Scientist: The target is a TfoX/Sxy family protein from Pleionea, with this sequence: MTKTSTMAPIESLRNLGPKSAQWLAAIDVYTYDDLQKLGPVTAYRLLQSAGYKVSLSLLYAMYGALEDLVWNQLPQTTKDDLIAALNDQPSPFA

The starting binder is this nanobody: DVQLQESGGGLVQAGGSLRLSCAASGSLSDYHLVGWWRQAPGKEREFVARITKGGKIYLADSVKGRFTISIDSAENTLALQMNRLKPEDTAVYYCFAASLYTYWGQGTQVTVSS

A model of the two together, with the target as the first chain:
């Protein structure tokens, strides 16, 4: 089993690829460690402020990338917790 | 949290230039993103330009080559230099600073006449 490196580039992480890497680079997120320090909810909100139309699928994908889980196989309780955390951090356009 | 105030808007002929400024009550270097959005009458806000904490600059395709964004760290102000203005650039321009939350200025009107 290969442990995910803290310096692993975004595009090498589970659920994420070249497009996700391009978007996250636009908010200074280049590696696993960068994403982990920021957190998936804050990353989601910063991408919105940066002009990207982001989806809940991306939120789940970023969480799964950090936990090495497939985004569409996250437990429902995890999805509910992510949505609750997202709602606690209001949309930049609210 | 930060208070933001835009200035420098006004009426200008097409082809002209304006420089917008955004004064901040707290250090802009503390934010993940700072930048500008704009809103034309009857339209949704549109991304214009941003600078990341690491200094990486992004401009919307519609303004590339015409607009320049910069931070004056000494004055703690964010600037948007707008050149070769078009009527399509007519909008209220909003300064923003984003981290856990996004903070907005009150906006400054830019009107470009043909």
């Amino acid at each position: 089993m290969t442990k995910t490196s803290t310096m692993a580039p975004i595009e090498s992480l589970r659920n994420l690829g070249p497009k996700s890497a391009q978007w996250l680079a636009a908010i200074d997120v280049y590696t696993y460690d960068d994403l982990q320090k920021l957190g998936p909810v804050t990353a989601y909100r910063l991408l919105q402020s940066a002009g990207y139309k982001v989806s809940l699928s991306l939120l789940y994908a970023m969480y799964g990338a950090l936990e090495d889980l497939v985004w569409n196989q996250l437990p429902q309780t995890t999805k509910d917790d992510l949505i609750a955390a997202l709602n606690d951090q209001p949309s930049p356009f609210a | 949290d930060v208070q933001l105030q835009e200035s420098g808007g006004g009426l200008v002929q097409a082809g002209g230039s304006l420089r917008l400024s955004c004064a901040a009550s707290g250090s802009l270097s503390d934010y993940h993103l700072v930048g500008w959005w704009r809103q034309a009458p009857g339209k949704e806000r549109e991304f214009v330009a941003r600078i990341t904490k690491g200094g990486k600059i992004y401009l919307a395709d519609s303004v590339k080559g015409r607009f320049t964004i910069s931070i004056d760290s000494a004055e703690n102000t964010l600037a948007l230099q707008m050149n070769r203005l078009k009527p399509e650039d007519t909008a209220v321009y909003y300064c923003f600073a984003a981290s856990l939350y996004t903070y907005w200025g009150q906006g400054t009107q830019v009107t470009v006449s043909s």

Colleague: Every structure and binding effect we discuss is a computed prediction rather than a measurement.

Scientist: What happens to binding if we go with Y31F in the binder's CDR1?

Colleague: Nothing really; predicted binding is roughly unchanged. Neither tyrosine nor phenylalanine makes lasting contact with the target here, so the hydroxyl seems dispensable. The starting design remains the incumbent, our best so far.

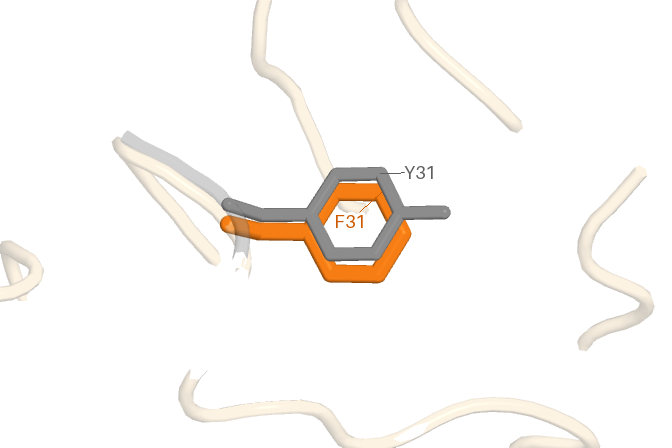
Y31F has no target residue near enough to draw; close-ups show the old side chain in gray, the new in orange and target residues in blue. Only one of the repeated predictions is pictured each time, with dashes for its possible hydrogen bonds; only those that persist from model to model count as bonds in the text.

Scientist: Relative to the incumbent, would L33F in CDR1 be expected to raise or lower binding?

Colleague: Lower it, most likely by a lot. Like leucine, phenylalanine rests against target Ile27, Leu46, Ser49 and Ala50. But binder Phe47 loses target Ala50, binder Phe96 loses target Ser49, and binder Arg50 loses its hydrogen bond to target Tyr52. The ring may be too bulky to let its neighbors settle.

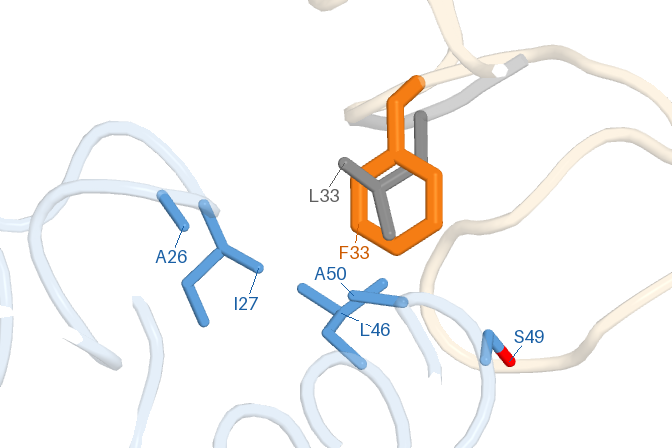
L33F is shown with target Ala26, Ile27, Leu46, Ser49 and Ala50.

Scientist: Is binding lower or higher after T102Q in CDR3?

Colleague: Much lower, in the prediction. Binder Thr102 hydrogen-bonds to target Ser49 and touches target Pro92; glutamine trades both for contact with target Arg45. Other contacts shift too, with binder Tyr58 leaving target Ala26. Glutamine is probably too long to put its polar group where threonine's hydroxyl sits.

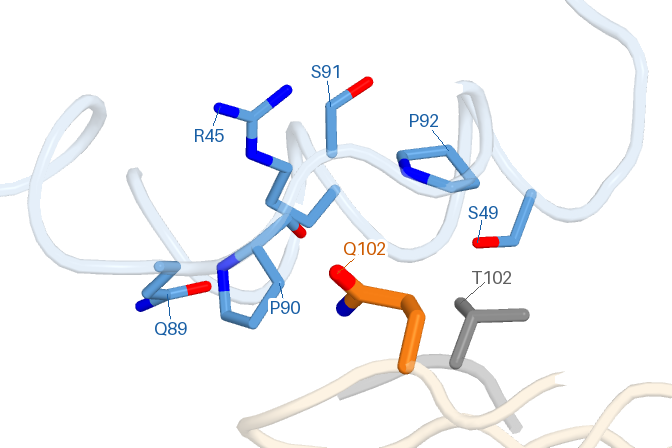
T102Q is shown with target residues including Arg45, Ser49 and Pro92.

Scientist: Is the interaction likely to be reinforced by Y58M in CDR2?

Colleague: No, it's predicted to be badly undermined. Binder Tyr58 hydrogen-bonds to the backbone of target Ala25 and lies against target Ala26. Methionine has neither the hydroxyl nor the flat ring, which may be why it finds no stable contact.

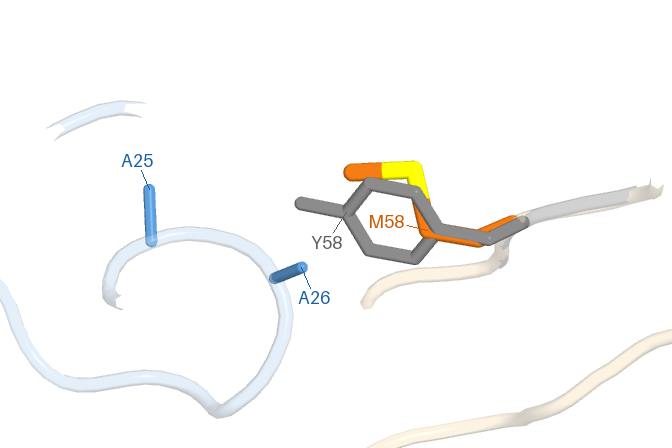
Y58M appears beside target Ala25 and Ala26.

Scientist: Is the G54L variant, in CDR2, worse at binding than the incumbent?

Colleague: No, it's predicted to be better, and it becomes the incumbent. Leucine keeps glycine's backbone hydrogen bond to target Asp28 and adds packing against that residue, while the backbone of binder Lys53 also bonds to it. A side chain here plausibly adds buried surface and steadies the loop.

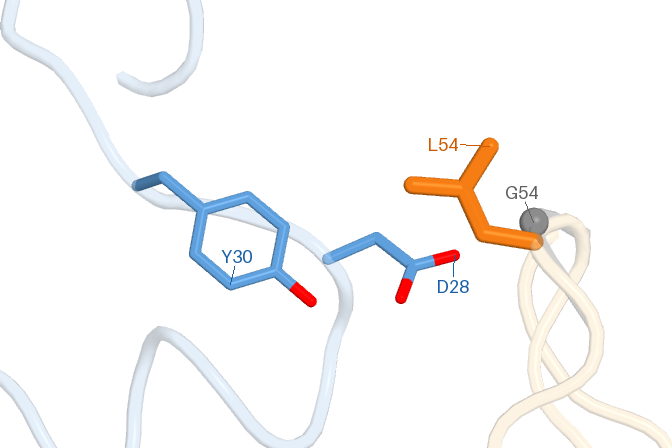
G54L appears beside target Asp28 and Tyr30.

Scientist: With G54L in place, tell me what L33M does to affinity.

Colleague: It lowers predicted affinity. Methionine meets the same target residues as leucine. Binder Arg50 gains a hydrogen bond to the backbone of target Ala26, but binder Lys53 loses its bond to target Asp28. A flexible, unbranched chain may fill this largely nonpolar patch less snugly.

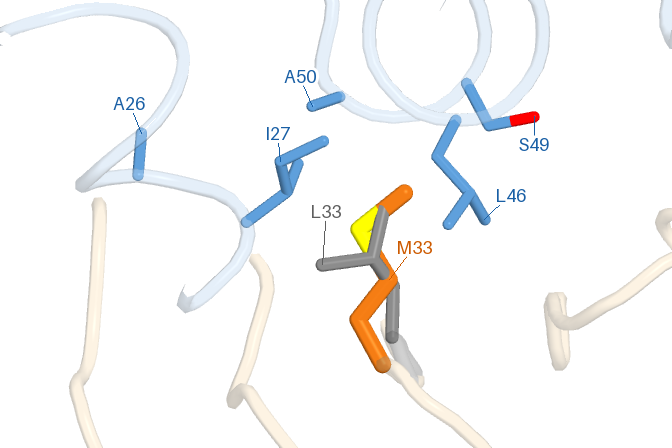
L33M is drawn with target Ala26, Ile27, Leu46, Ser49 and Ala50.

Scientist: What happens to binding if we go with H32Y in CDR1?

Colleague: It's expected to stay about level, so the incumbent stands. Tyrosine leans on target Leu38 and Leu46 just as histidine does, suggesting that either ring can cover these leucines.

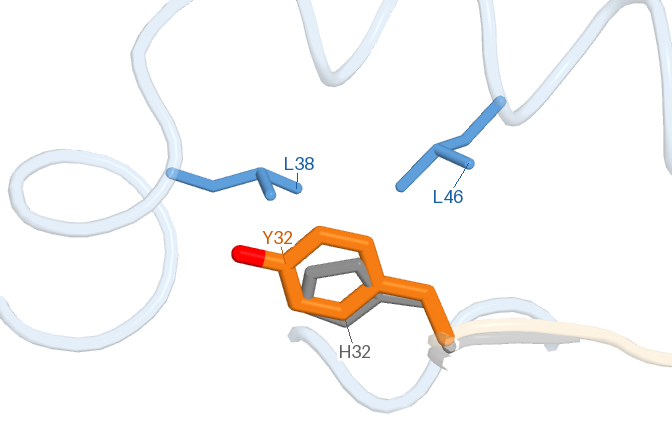
H32Y is drawn with target Leu38 and Leu46.

Scientist: Would L33F be expected to raise or lower binding now that the incumbent carries G54L?

Colleague: Lower it sharply, most likely. The ring keeps leucine's partners, but binder Arg50 and Phe96 again lose target Tyr52 and Ser49, respectively, and binder Lys53 lets go of target Asp28. The altered CDR2 apparently makes no extra room for it.

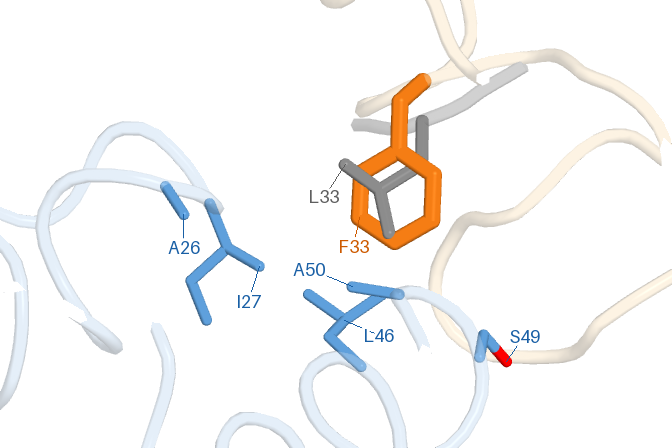
L33F is shown among target Ala26, Ile27, Leu46, Ser49 and Ala50.

Scientist: Is binding lower or higher after F96E in CDR3?

Colleague: Lower, as modelled. Glutamate still touches target Ser49, as phenylalanine does, yet binder His32 loses target Leu38, and binder Leu33 loses target Ile27 and Leu46. Replacing a hydrophobic ring with a charge may disturb how CDR1 sits.

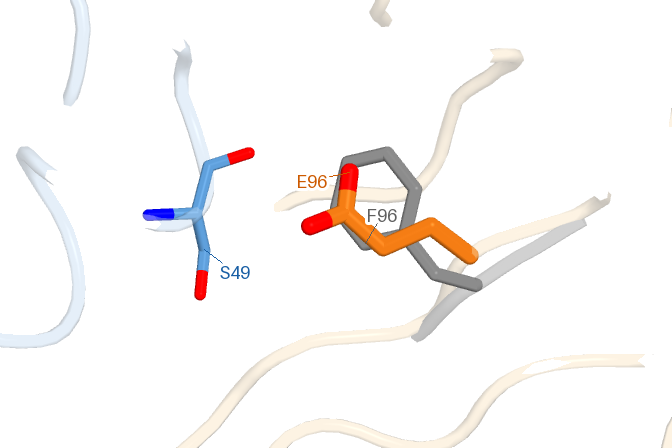
F96E appears next to target Ser49.

Scientist: Is the interaction likely to be reinforced by H32R?

Colleague: No, the prediction leaves it about as is, and histidine stays. Arginine retains the packing against target Leu38 and Leu46 and adds a hydrogen bond to the backbone of target Ile27. Binder Lys53 meanwhile loses its bond to target Asp28, perhaps offsetting the gain.

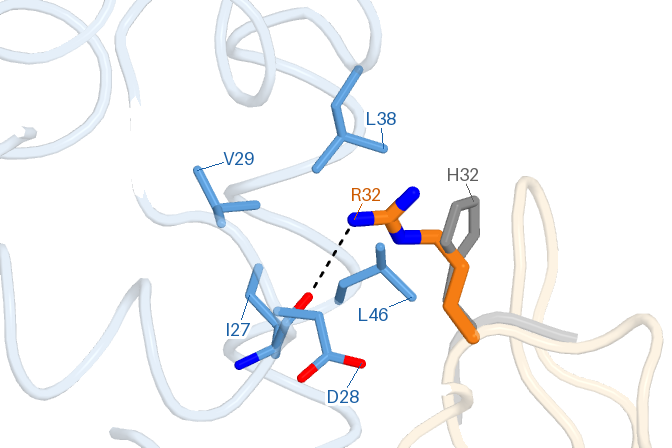
H32R is shown with target Ile27, Asp28, Val29, Leu38 and Leu46.

Scientist: Is the L100R variant, in CDR3, worse at binding than the incumbent?

Colleague: No, its computed binding is better, so the incumbent becomes G54L/L100R. Arginine preserves leucine's backbone hydrogen bond and packing with target Gln89, and binder Tyr101 now touches that glutamine too. A long polar side chain may suit this polar spot better than leucine.

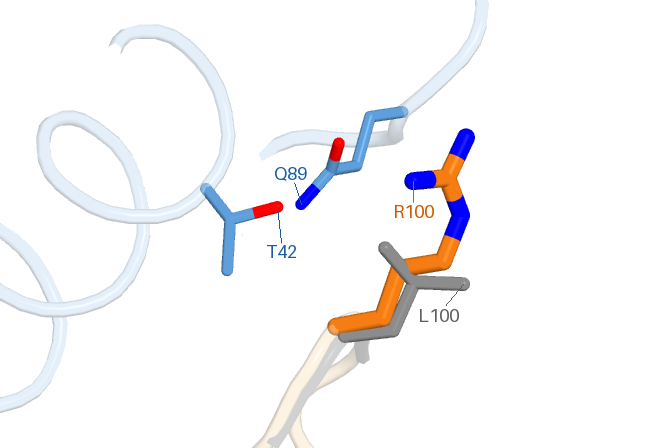
L100R is shown with target Thr42 and Gln89.

Scientist: Tell me what I57V in CDR2 does to affinity.

Colleague: It leaves predicted affinity essentially unchanged, and isoleucine stays. Neither residue consistently reaches the target, so trimming a carbon probably matters little.

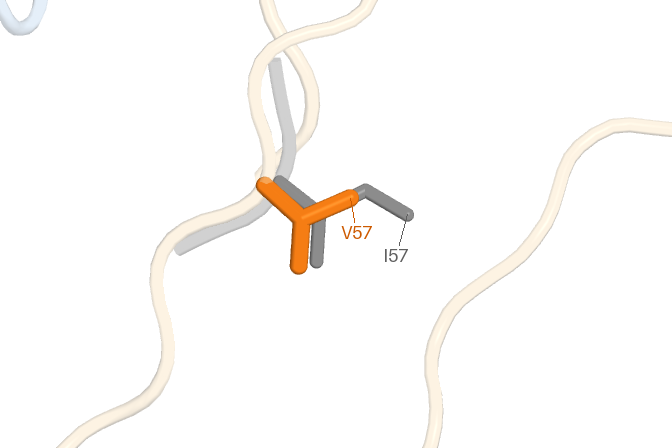
I57V is shown with no target residue close enough to draw.

Scientist: What happens to binding if we go with L33I?

Colleague: Very little, by the prediction, so leucine remains. Isoleucine holds on to target Leu46, Ser49 and Ala50, though it loses target Ile27. Being branched and the same size as leucine, it seems to fit where methionine and phenylalanine struggle.

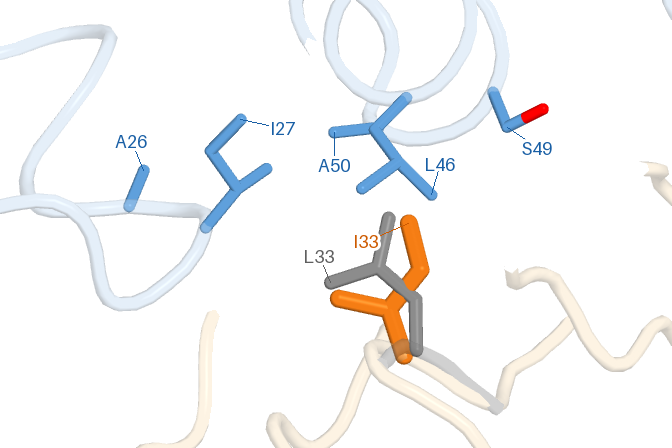
L33I appears with target Ala26, Ile27, Leu46, Ser49 and Ala50.

Scientist: Relative to the incumbent, would R50E in CDR2 be expected to raise or lower binding?

Colleague: Lower it greatly, most likely. Binder Arg50 rests on target Ala50 and hydrogen-bonds to its backbone and to target Tyr52. Glutamate bonds to target Ser49 instead, and the pose shifts: binder Leu33 leaves target Ser49 and Ala50, while more of the framework meets target Phe93. A carboxylate cannot donate a hydrogen bond to a backbone carbonyl and is probably costly to bury here.

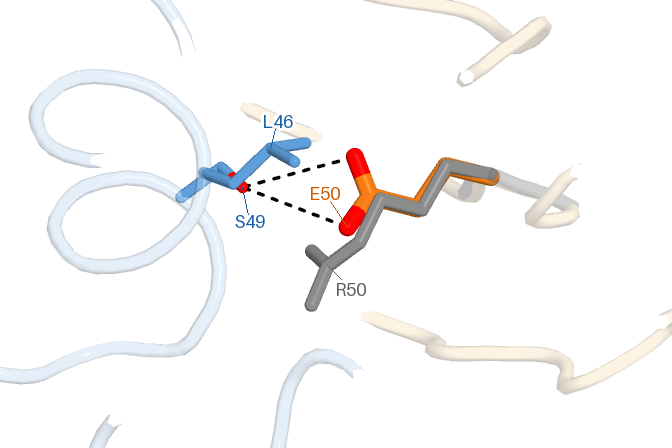
R50E is shown with target Leu46 and Ser49, with the old binder laid onto the new pose.

Scientist: Is binding lower or higher after L33W?

Colleague: It's predicted to be far lower. No reliable bound arrangement emerges, so contacts can't explain the result. Given how phenylalanine fares, the still larger tryptophan probably overfills leucine's space.

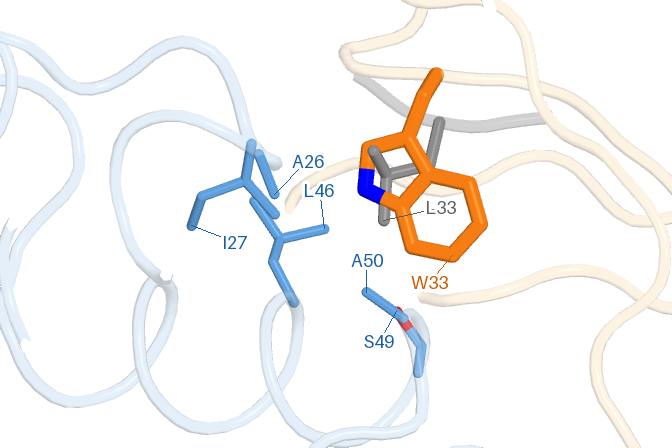
L33W is drawn with target Ala26, Ile27, Leu46, Ser49 and Ala50.

Scientist: Is the interaction likely to be reinforced by T52I in CDR2?

Colleague: No, it's expected to be severely weakened. Isoleucine still touches target Asp28 but lacks the hydroxyl that lets threonine hydrogen-bond to it. The backbone bonds from binder Lys53 and Leu54 to that aspartate also disappear. Threonine seems to organize a cluster of hydrogen bonds that a nonpolar replacement cannot sustain.

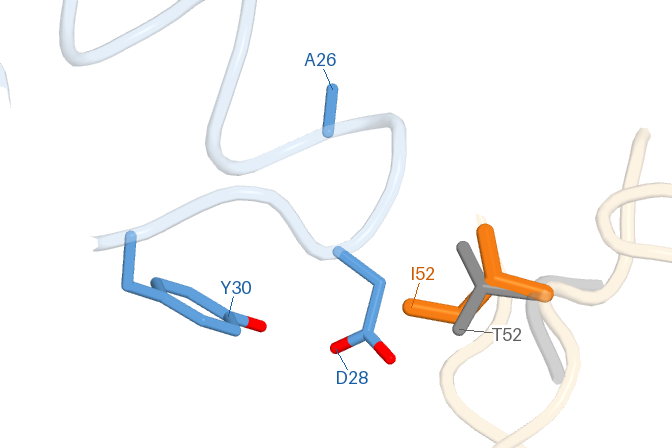
T52I is drawn with target Ala26, Asp28 and Tyr30.

Scientist: Is the Y58L variant worse at binding than the incumbent?

Colleague: Yes, it's modelled as worse. Leucine gives up tyrosine's contact with target Ala26 and only grazes target Ala50 and Tyr52, both of which binder Arg50 loses. A new salt bridge between binder Glu44 and target Lys53 apparently doesn't compensate. As with Y58M, hydrophobicity alone seems a poor substitute for tyrosine's shape and reach.

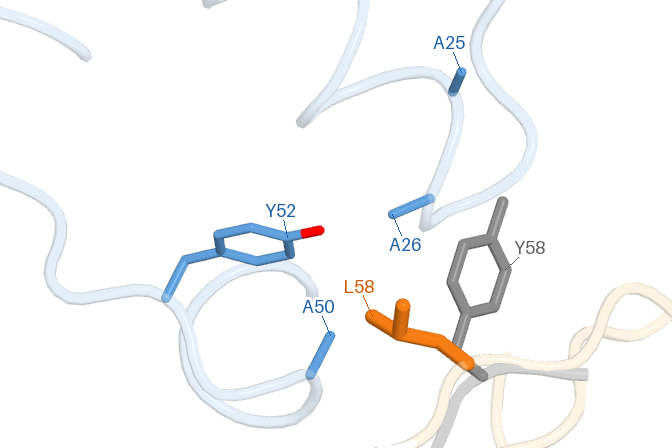
Y58L appears with target Ala25, Ala26, Ala50 and Tyr52.

Scientist: Tell me what R100E does to affinity.

Colleague: It leaves computed affinity about the same, so arginine stays. Glutamate keeps the backbone hydrogen bond to target Gln89 but no longer packs against it. Since reversing the charge is tolerated, the earlier gain from L100R probably doesn't depend on positive charge.

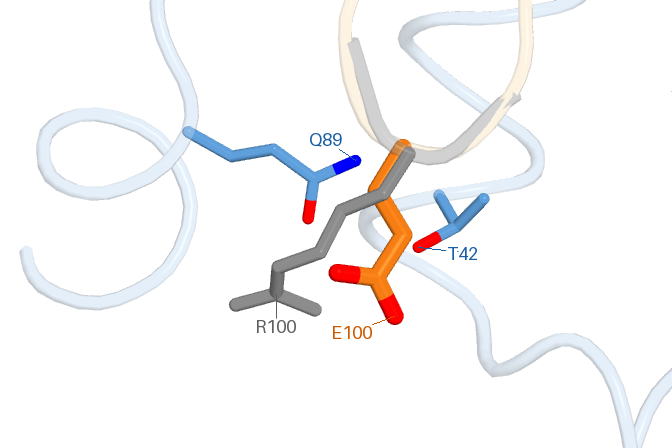
R100E appears with target Thr42 and Gln89.

Scientist: What happens to binding if we go with R50M?

Colleague: Predicted binding improves, and this variant becomes the incumbent. Methionine gives up arginine's hydrogen bonds to target Ala50 and Tyr52 but nestles against target Ala26 and Ala50. Binder Arg45 gains contact with target Phe93, while binder Leu33 loses target Ser49 and Ala50. A neutral chain may suit these alanines because it covers them without the cost of stripping water from a charge.

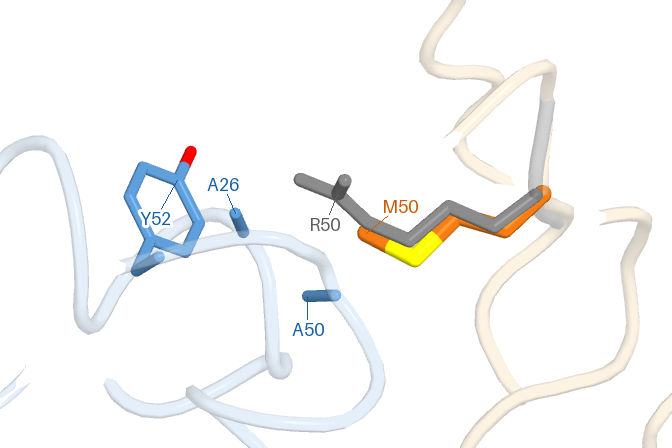
R50M is shown with target Ala26, Ala50 and Tyr52.

Scientist: Which design comes out best overall?

Colleague: R50M/G54L/L100R, which is predicted to bind far better than the start and has a confidently modelled interface. Its sequence is: DVQLQESGGGLVQAGGSLRLSCAASGSLSDYHLVGWWRQAPGKEREFVAMITKLGKIYLADSVKGRFTISIDSAENTLALQMNRLKPEDTAVYYCFAASRYTYWGQGTQVTVSS

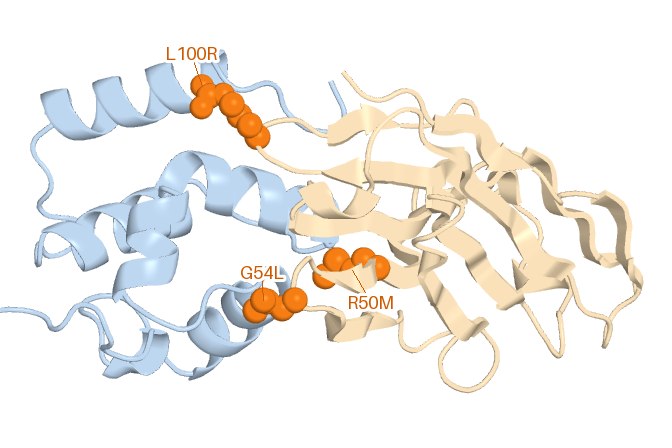
The whole final complex shows the target in pale blue, the binder in pale orange and the R50M/G54L/L100R side chains as orange spheres.

Scientist: So what does this target want from a binder?

Colleague: The predictions favor hydrogen bonds around target Asp28, supplied by binder Thr52 and the backbone of binder Lys53 and Leu54, with that leucine adding packing. They also favor binder Tyr58 against target Ala25 and Ala26, and the short, polar binder Thr102 at target Ser49.

For the nonpolar surfaces, they favor leucine or isoleucine at binder position 33, methionine at 50 and phenylalanine at 96. The binder's framework residues Trp37, Phe47 and Trp104 also line the interface, though no variant tests them. Binder position 100 does well with a long side chain of either charge, while 31, 32 and 57 tolerate the mutations tried.

On the binder, the predictions argue against aromatic rings or methionine at 33, glutamate at 50 or 96, isoleucine at 52, glutamine at 102, and aliphatic replacements for Tyr58.